# A helical minibinder against a Cacopsylla melanoneura endonuclease-reverse transcriptase

A tyrosine on one strand of the target, an endonuclease-reverse transcriptase from Cacopsylla melanoneura, offered its ring to a cluster of side chains from a three-helix, 71-residue minibinder.

Target sequence: MEDIKRMLGELKQNMDANNTSTNSKLDKIQESLSPLQAQVSSLTKKVEKLDKSDRRKNVMIQGLAKVGAGQESRVDLENRIINIFHHQLQITDFTKMELDFVRRLGPPKDVTASNSSIRPVIVGLTTERRKFEILRNSNKLKDSKIYIHQDLTDEAREMKRNLVKQMKEERSKGNWVVIRQNKLVPAENKRQNKRALSESPTSAATEVEVNTKRTLTQSHISDFLSQSPSNTEAPKNAV

Starting binder sequence: SEEEEAEDMMYSMIYYVLYALPRDATEEEYEDLYDEYEEIFAERFSSPEGRRAAARARREFRRLVRRRLRR

Predicted structure:
């Protein structure tokens, strides 16, 4: 009896020592994780800053087909782009000095080469002011084969993803909303026939007015009449 | 032709969507971004020819996305 009680006491003491050692190791692991988590956070912020700087002054040109069968020279592509800005967007004071770079996107690495010769063109501008001016005038291309839009940063794309998720949630509740100027706005119930996400913030309201000229279903009568406040103030009042 | 022009623009858009989204994006994220641009192009190419081009481009887009996500 006495030997068993002594052996049980020794076992308990060994178990307590192992638990203390294990807890000490866990504390050291947590101490090591904290600086790694801080380093990951710091690197993430730096990557976001570099991504914004890299894409912030870019515009994308869709629908600009290569001319001829040969290799497209960078100078020829630059001249075509400047010609678009001068003559179609009517930005006549745009100079070649305001192009930082111009290139076509290559095929994505994991995609078999497409037979299409029409890949997007990335235009790097020297200033954001010119980017916004180009985007403001891009509606002058609506009757052409060419479409110009901004190059999305990871931050802007995440914001749009969240808005789309919220829009889908509201629509599943029966509340028909669309995205305008980065906000959810009530709209006509006859389907999501438009996506405001593609509009630049500066031109979204104007684009809506232009689109009302197309042949609408008869449901547009009730939409505009019942949405009088939204026609005048909805973009301002949307959450 | 109008069908060829619409298809060319929509393929150009497919390449941008694949460029703009990371490889670990969800299939829903790819579809959502594609839907944004498809609506713009559908308004520009609303003819039967444009709708055929849009349907063909959507099938190719989904094929490319599924191939990317299998990896």
């Amino acid at each position: 009896m006495e030997d068993i009680k002594r052996m049980l006491g020794e076992l308990k003491q060994n178990m307590d020592a192992n638990n203390t050692s294990t807890n000490s190791k866990l504390d050291k692991i947590q101490e090591s994780l904290s600086p790694l988590q801080a380093q990951v956070s710091s690197l993430t912020k730096k990557v976001e800053k570099l991504d914004k700087s890299d894409r912030r002054k870019n515009v994308m040109i869709q629908g600009l087909a290569k001319v001829g069968a040969g290799q497209e020279s960078r100078v020829d592509l630059e001249n075509r782009i400047i010609n678009i800005f001068h003559h179609q967007l009517q930005i006549t004071d745009f100079t070649k000095m305001e192009l930082d770079f111009v290139r076509r996107l290559g095929p994505p690495k994991d995609v078999t080469a497409s037979n299409s010769s029409i890949r997007p063109v990335i235009v790097g501008l020297t200033t954001e002011r010119r980017k916004f001016e180009i985007l403001r005038n891009s509606n002058k291309l609506k009757d052409s084969k060419i479409y110009i839009h901004q190059d999305l940063t990871d931050e802007a794309r995440e914001m749009k993803r969240n808005l789309v998720k919220q829009m889908k949630e509201e629509r599943s509740k029966g509340n028909w909303v669309v995205i305008r100027q980065n906000k959810l706005v009530p709209a006509e119930n006859k389907r999501q026939n438009k996506r405001a996400l593609s509009e630049s913030p500066t031109s979204a309201a104007t684009e809506v007015e232009v689109n009302t000229k197309r042949t609408l279903t008869q449901s547009h009568i009730s939409d505009f009449l019942s949405q009088s406040p939204s026609n005048t103030e909805a973009p301002k009042n949307a959450v | 032709s109008e069908e060829e022009e619409a298809e060319d623009m929509m393929y150009s858009m497919i390449y941008y969507v694949l460029y703009a989204l990371p490889r670990d994006a969800t299939e829903e994220e790819y579809e959502d971004l594609y839907d944004e641009y498809e609506e713009i192009f559908a308004e520009r190419f609303s003819s039967p020819e444009g709708r055929r081009a849009a349907a063909r481009a959507r099938r190719e887009f989904r094929r490319l996305v599924r191939r990317r996500l299998r990896r």

That tyrosine, target Y147, lay against binder helix 2, while helix 1 ran past neighbouring strands and loops. All structures and binding effects described here came from computation, not experiment. Each binder mutant was compared with the parent sequence, the best design up to that point, and its mutations were carried forward only where stated.

## Helices 1 and 2 along the target strands

The mutant Y16→R, E36→R, E39→W ranked far worse. It could not be placed reliably on the target. Binder Y16 had rested against target M60 and H149 and hydrogen-bonded to D151 and the L152 backbone, whereas the two glutamates had made little contact. Losing the tyrosine was a plausible cause, though it was not tested alone.

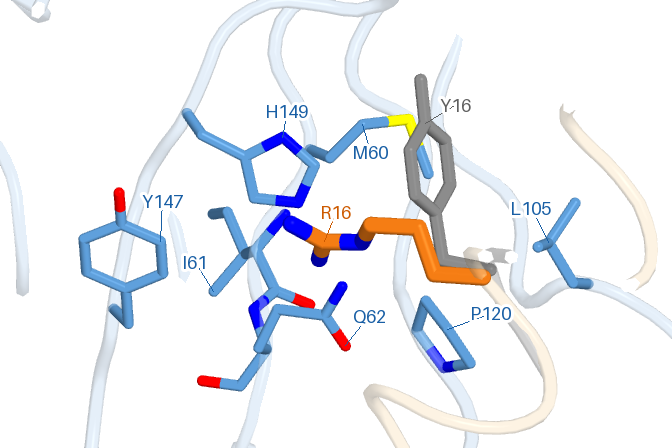
Y16→R overlaid on the earlier pose near target M60 and H149, with the old side chain gray, the new one orange and target residues blue. The close-ups each come from a single predicted structure, whose polar contacts are dashed; the description keeps to bonds found in a majority of the models.

Predicted binding was weaker with M9→W, Y15→F and Y37→W. Binder W9 lost the contact with target K145, although the new rings at positions 15 and 37 kept their partners. The binder moved, and its Y16 lost the hydrogen bonds to target D151 and L152, which may have contributed.

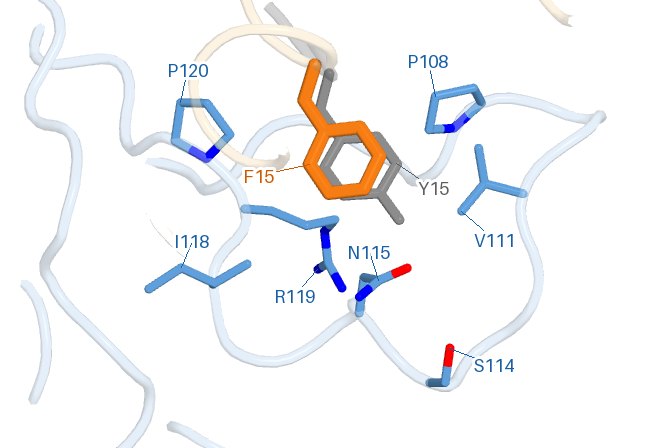
Y15→F beside target P108, V111, N115, R119 and P120.

E43→H alone ranked worse. Histidine, which is mostly neutral, gave up the salt bridge to target R214. Binder Y16 again lost its hydrogen bonds as the binder shifted, so the cost may have arisen away from the mutation.

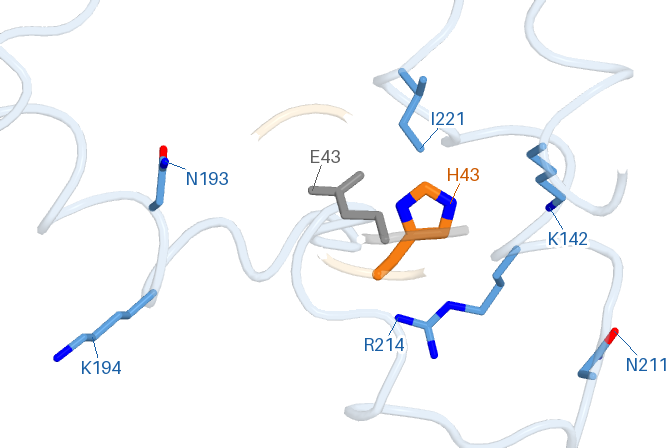
E43→H near target N211 and R214.

E39→D ranked better and entered the parent sequence. The glutamate had lacked a stable partner, and the shorter aspartate only grazed target V178. Binder Y15 gained contact with target V111, and binder Y16 settled against target D151, suggesting a benefit from the altered overall fit.

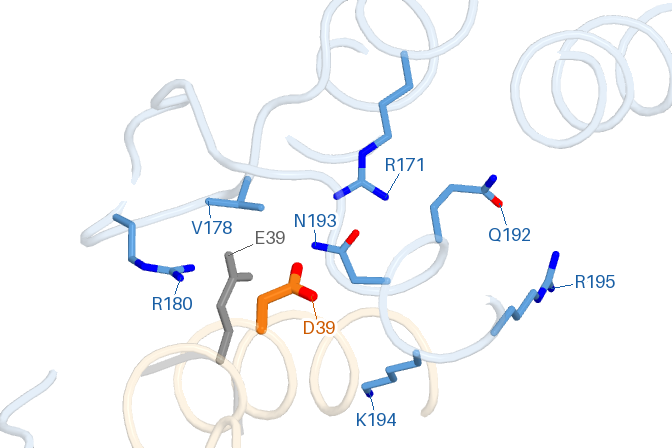
E39→D near target R171, V178 and R180.

## Helix 1 and the flanking charge pairs

Together, M9→A, R23→L and R51→I weakened predicted binding. Alanine did not reach target Q62 and G63 as methionine had, and leucine could not keep the arginine's salt bridge to target D110. Either loss could have mattered, while binder position 51 had no lasting contact before or after.

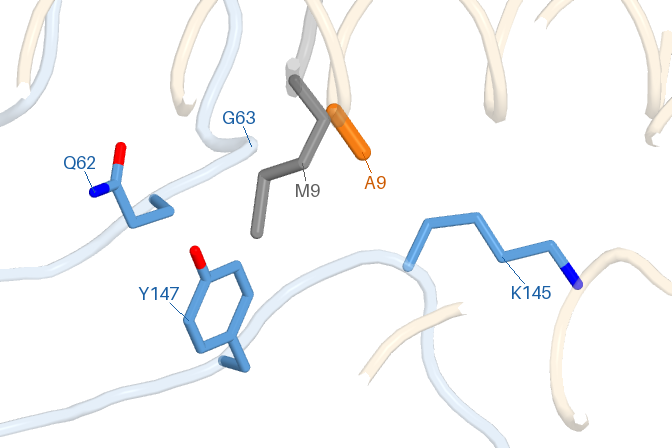
M9→A beside target Q62 and G63.

The single mutation Y19→I ranked far worse. Tyrosine had lain against target R55, L105 and I122, and the mutant had no dependable binding geometry. A shorter, β-branched side chain probably could not cover the surface spanned by the ring.

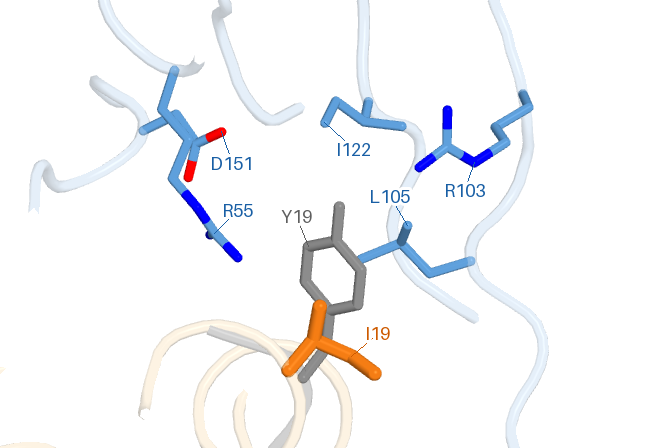
Y19→I among target R55, L105 and I122.

E5→D, Y15→G and E43→D left the ranking about the same. Binder D5 kept the salt bridge to target K145, but D43 lost the one that E43 had by then formed with target R180. Glycine gave up nearly all of the tyrosine's contact with target P108, V111, R119 and P120. New packing of binder M9 along target K145 to Y147 may have compensated.

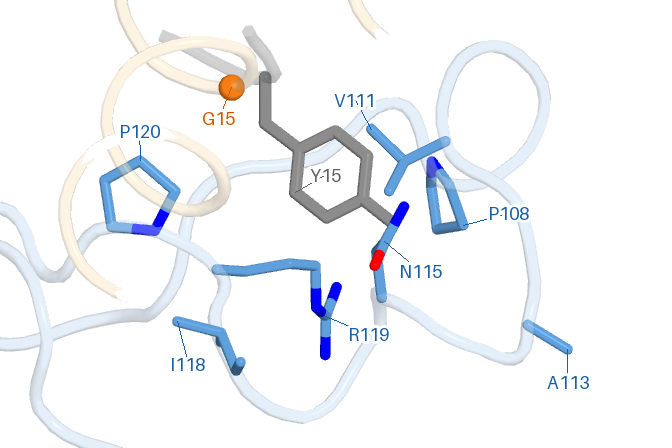
Y15→G beside target P108, V111, R119 and P120.

Predicted binding was far weaker for M13→K, E28→A and L64→V. Binder M13 had leaned on target Y147, whereas lysine only brushed target Q62. Alanine removed the salt bridge to target K168, and valine preserved the contacts with target D110 and V111. Placing a charge at a packing position and deleting a charge pair were both credible causes.

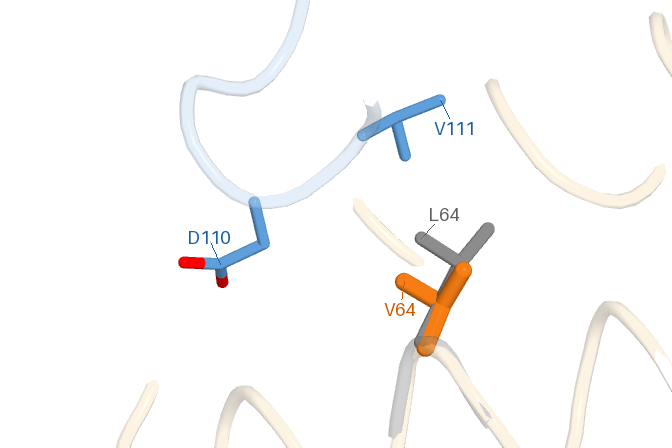
L64→V near target D110 and V111, with the old binder overlaid on the new pose.

## Around target Y147 and Q62

R44→K strengthened predicted binding and was retained. Arginine had lain on target Y147 and hydrogen-bonded to the I146 backbone; lysine instead lay along target K145 and bonded to the S144 backbone. Its compact amino group may have suited the carbonyls of this loop.

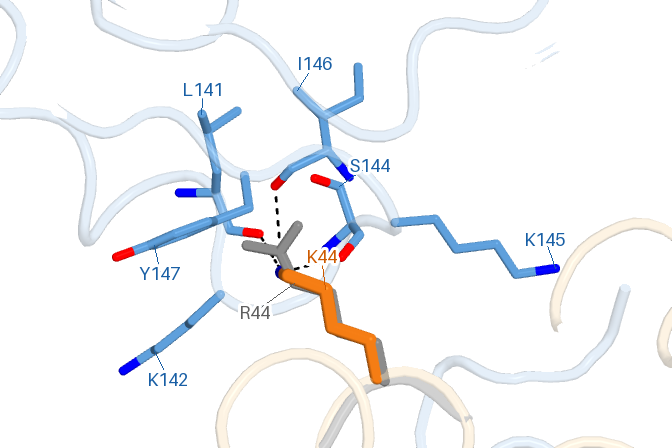
R44→K beside target S144, K145, I146 and Y147, with the old binder overlaid on the new pose.

The mutant M9→L, Y37→F, A42→L ranked better and became the parent sequence. Binder L9 stayed on target Q62, and F37 remained against target Y147 and H149 without the former hydrogen bond to H149. Binder L42 reached target K190, which alanine had not, and binder E38 gained a salt bridge to target R191. The wider reach of helix 2 may have helped, but no single mutation could be credited.

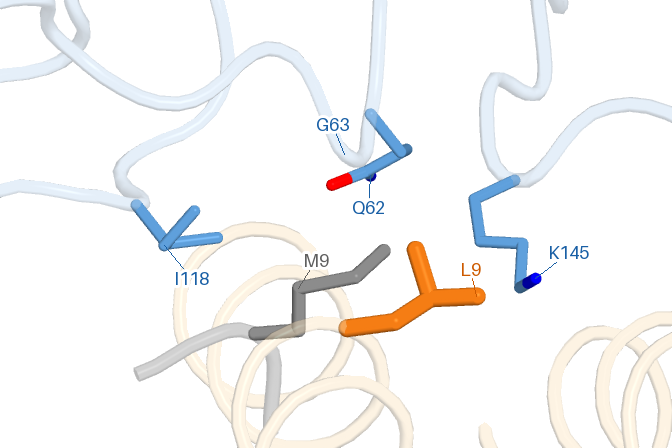
M9→L beside target Q62 and G63.

Predicted binding was stronger with D8→N, A53→V and E60→D, and all three were kept. Binder position 8 went from packing against target I118 to skimming G63, A65 and I118, while the other two positions stayed out of steady contact. As the binder resettled, its Y11 met target I118 and its S12 packed against target Q62. The mutated residues' own contacts did not explain the gain.

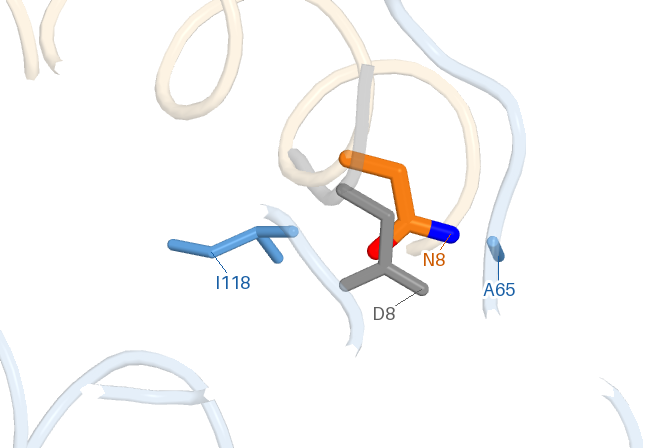
D8→N near target A65 and I118.

## Around target L152 and K160

E36→D, E49→I and R66→E together ranked worse. Binder D36 kept the salt bridge to target K160 but exchanged target I179 for H220 and I221; the other two positions had no stable partners in either form. Binder E29, D32 and L33 lost their packing along the target helix bearing K160, a possible source of the decline.

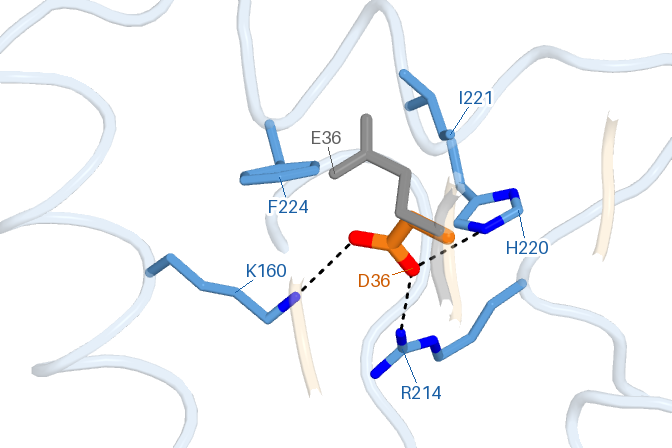
E36→D near target K160, H220 and I221, with the old binder overlaid on the new pose.

The combination S12→D, A20→V, I40→Q ranked far worse. No reliable complex emerged. Binder S12 had hydrogen-bonded to target Q62 and the I118 backbone, A20 had sat against target L152, and I40 against target Y147 and R180. Added charge, bulk or polarity at these respective sites could each have spoiled the fit.

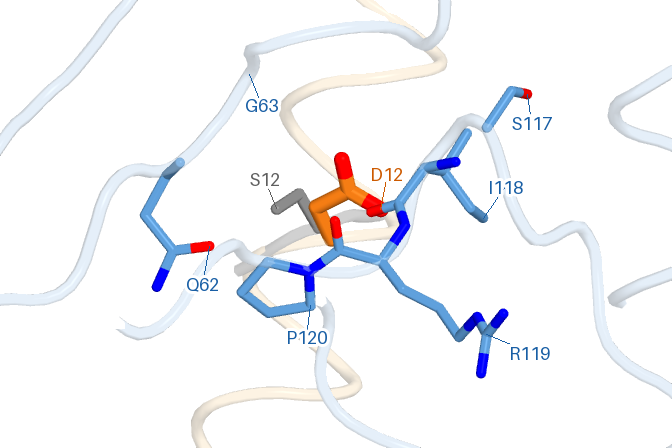
S12→D overlaid on the earlier pose, near target Q62 and I118.

## The target loops and the interface rim

Predicted binding was essentially unchanged by L18→F, R51→L and A55→N. Binder F18 touched target P108 more lightly than leucine had. Binder L51 lost the arginine's hydrogen bond to the target K190 backbone but added contact with target K194 and L197, and N55 also reached that lysine. The extra rim contacts brought no net benefit.

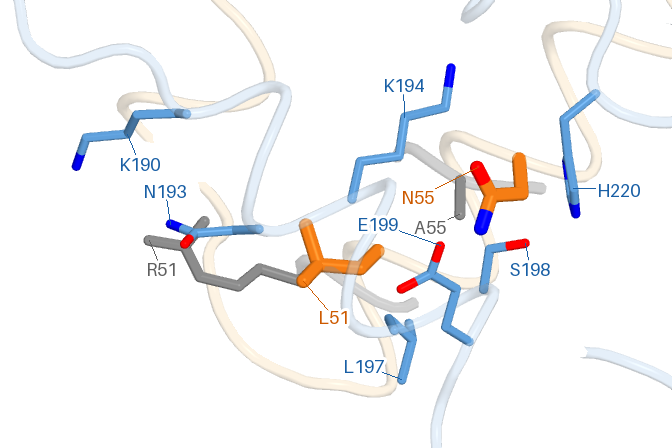
R51→L and A55→N near target K190, N193, K194 and L197.

The mutant Y15→G, L18→F, F37→Y ranked worse. By this stage binder Y15 was nestled among target P108, S114, I118, R119, P120 and L225 and hydrogen-bonded to the N115 backbone; glycine kept only glancing contacts. Binder F18 added target V111, and Y37 regained its bond to target H149. Since an earlier mutant had tolerated glycine, any cost of removing the ring apparently depended on the surrounding sequence.

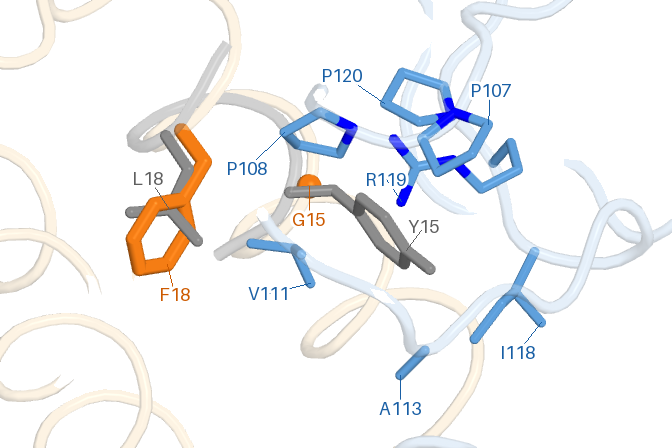
Y15→G and L18→F beside target P108, V111, R119 and P120.

Y11→R, E36→D and L42→Q gave weaker predicted binding. Binder R11 traded target F224 for N115, D36 held target K160 but left I179, and Q42 lost the leucine's contacts with target K190 and R191. Each mutation gave up some nonpolar packing, which may have accounted for the result.

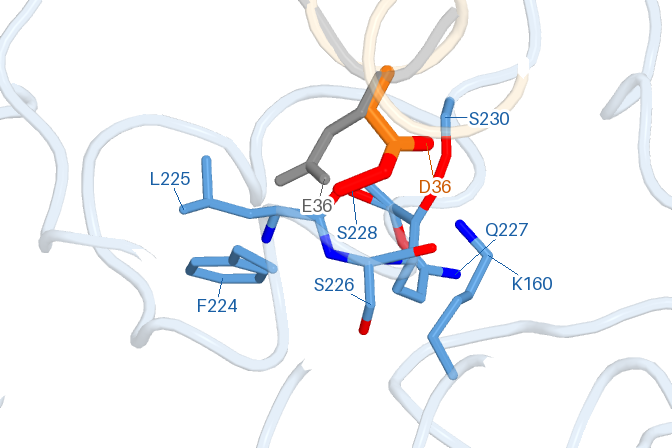
E36→D near target K160 and F224, with the old binder overlaid on the new pose.

Y15→W ranked about level with the parent sequence. The larger ring kept target P108, R119 and P120, spread onto L105 to P107 and F224, and hydrogen-bonded to the backbone of G106 instead of N115. It also left target S114, I118 and L225, so gains and losses may have cancelled.

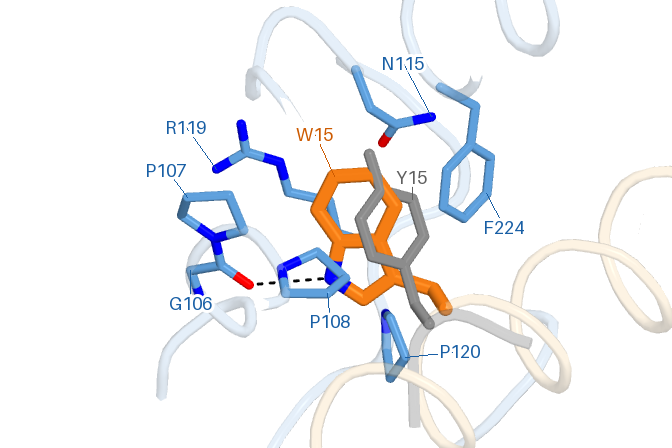
Y15→W among target G106, P108, N115, P120 and F224.

P22→K made no clear difference to predicted binding. Proline had rested on target R157, whereas lysine sat near the like charge of target R55. A new salt bridge from binder D24 to target R157 may have offset the repulsion.

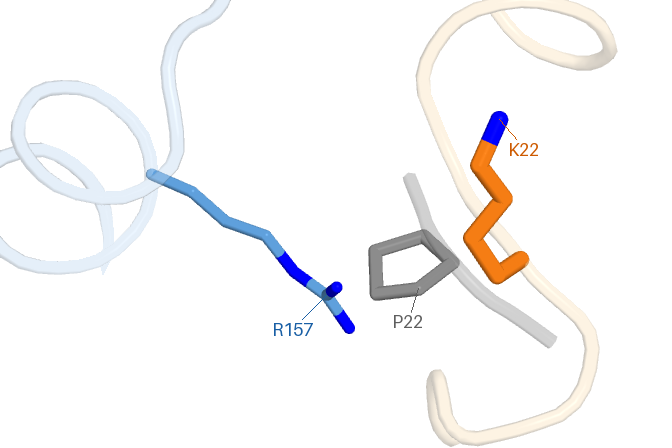
P22→K near target R157.

## The interface as a whole

The best design carried D8→N, M9→L, Y37→F, E39→D, A42→L, R44→K, A53→V and E60→D. It ranked far better than the starting sequence, and its interface was predicted with confidence.

Final binder sequence: SEEEEAENLMYSMIYYVLYALPRDATEEEYEDLYDEFEDIFLEKFSSPEGRRVAARARRDFRRLVRRRLRR

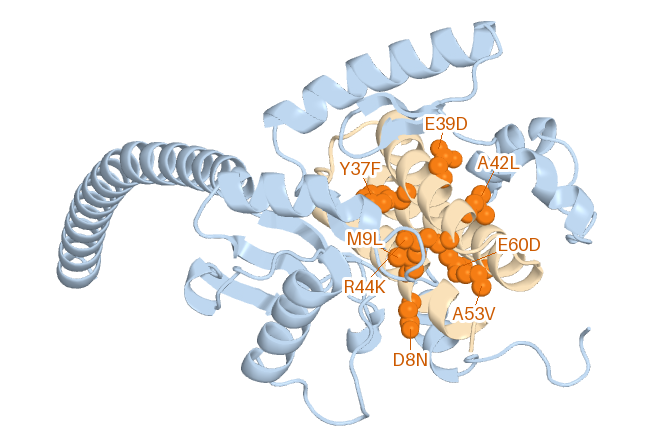
The final complex, with the target pale blue, the binder pale orange and side chains that differ from the start as orange spheres.

On helix 1, the predictions favored tyrosine at position 19 against target L105, the clearest single-mutation result, and tyrosine at 16, with its ring on target M60 and H149 and hydrogen bonds to D151 and L152. The evidence for position 16 came from combined mutations, as did that for leucine at 9, serine at 12, methionine at 13 and alanine at 20. Binder position 15 was more permissive than its broad contacts suggested.

On helix 2, the favored design set nonpolar F37 and I40 against target Y147, and L42 along target K190 and R191. Its acidic residues at 28, 29, 35, 36, 38, 39 and 43 faced a target surface rich in lysine and arginine. Single mutations supported aspartate over glutamate at 39, glutamate over histidine at 43, and lysine over arginine at 44, where the binder met the backbone of a target loop.

The predictions disfavored isoleucine at binder position 19 and, with less certainty about the individual mutations, charges at 12, 13 or 16 and aspartate at 36. Overall, they favored preserving the aromatic anchors and close fit of helix 1 while matching helix 2 to the target's positive charges.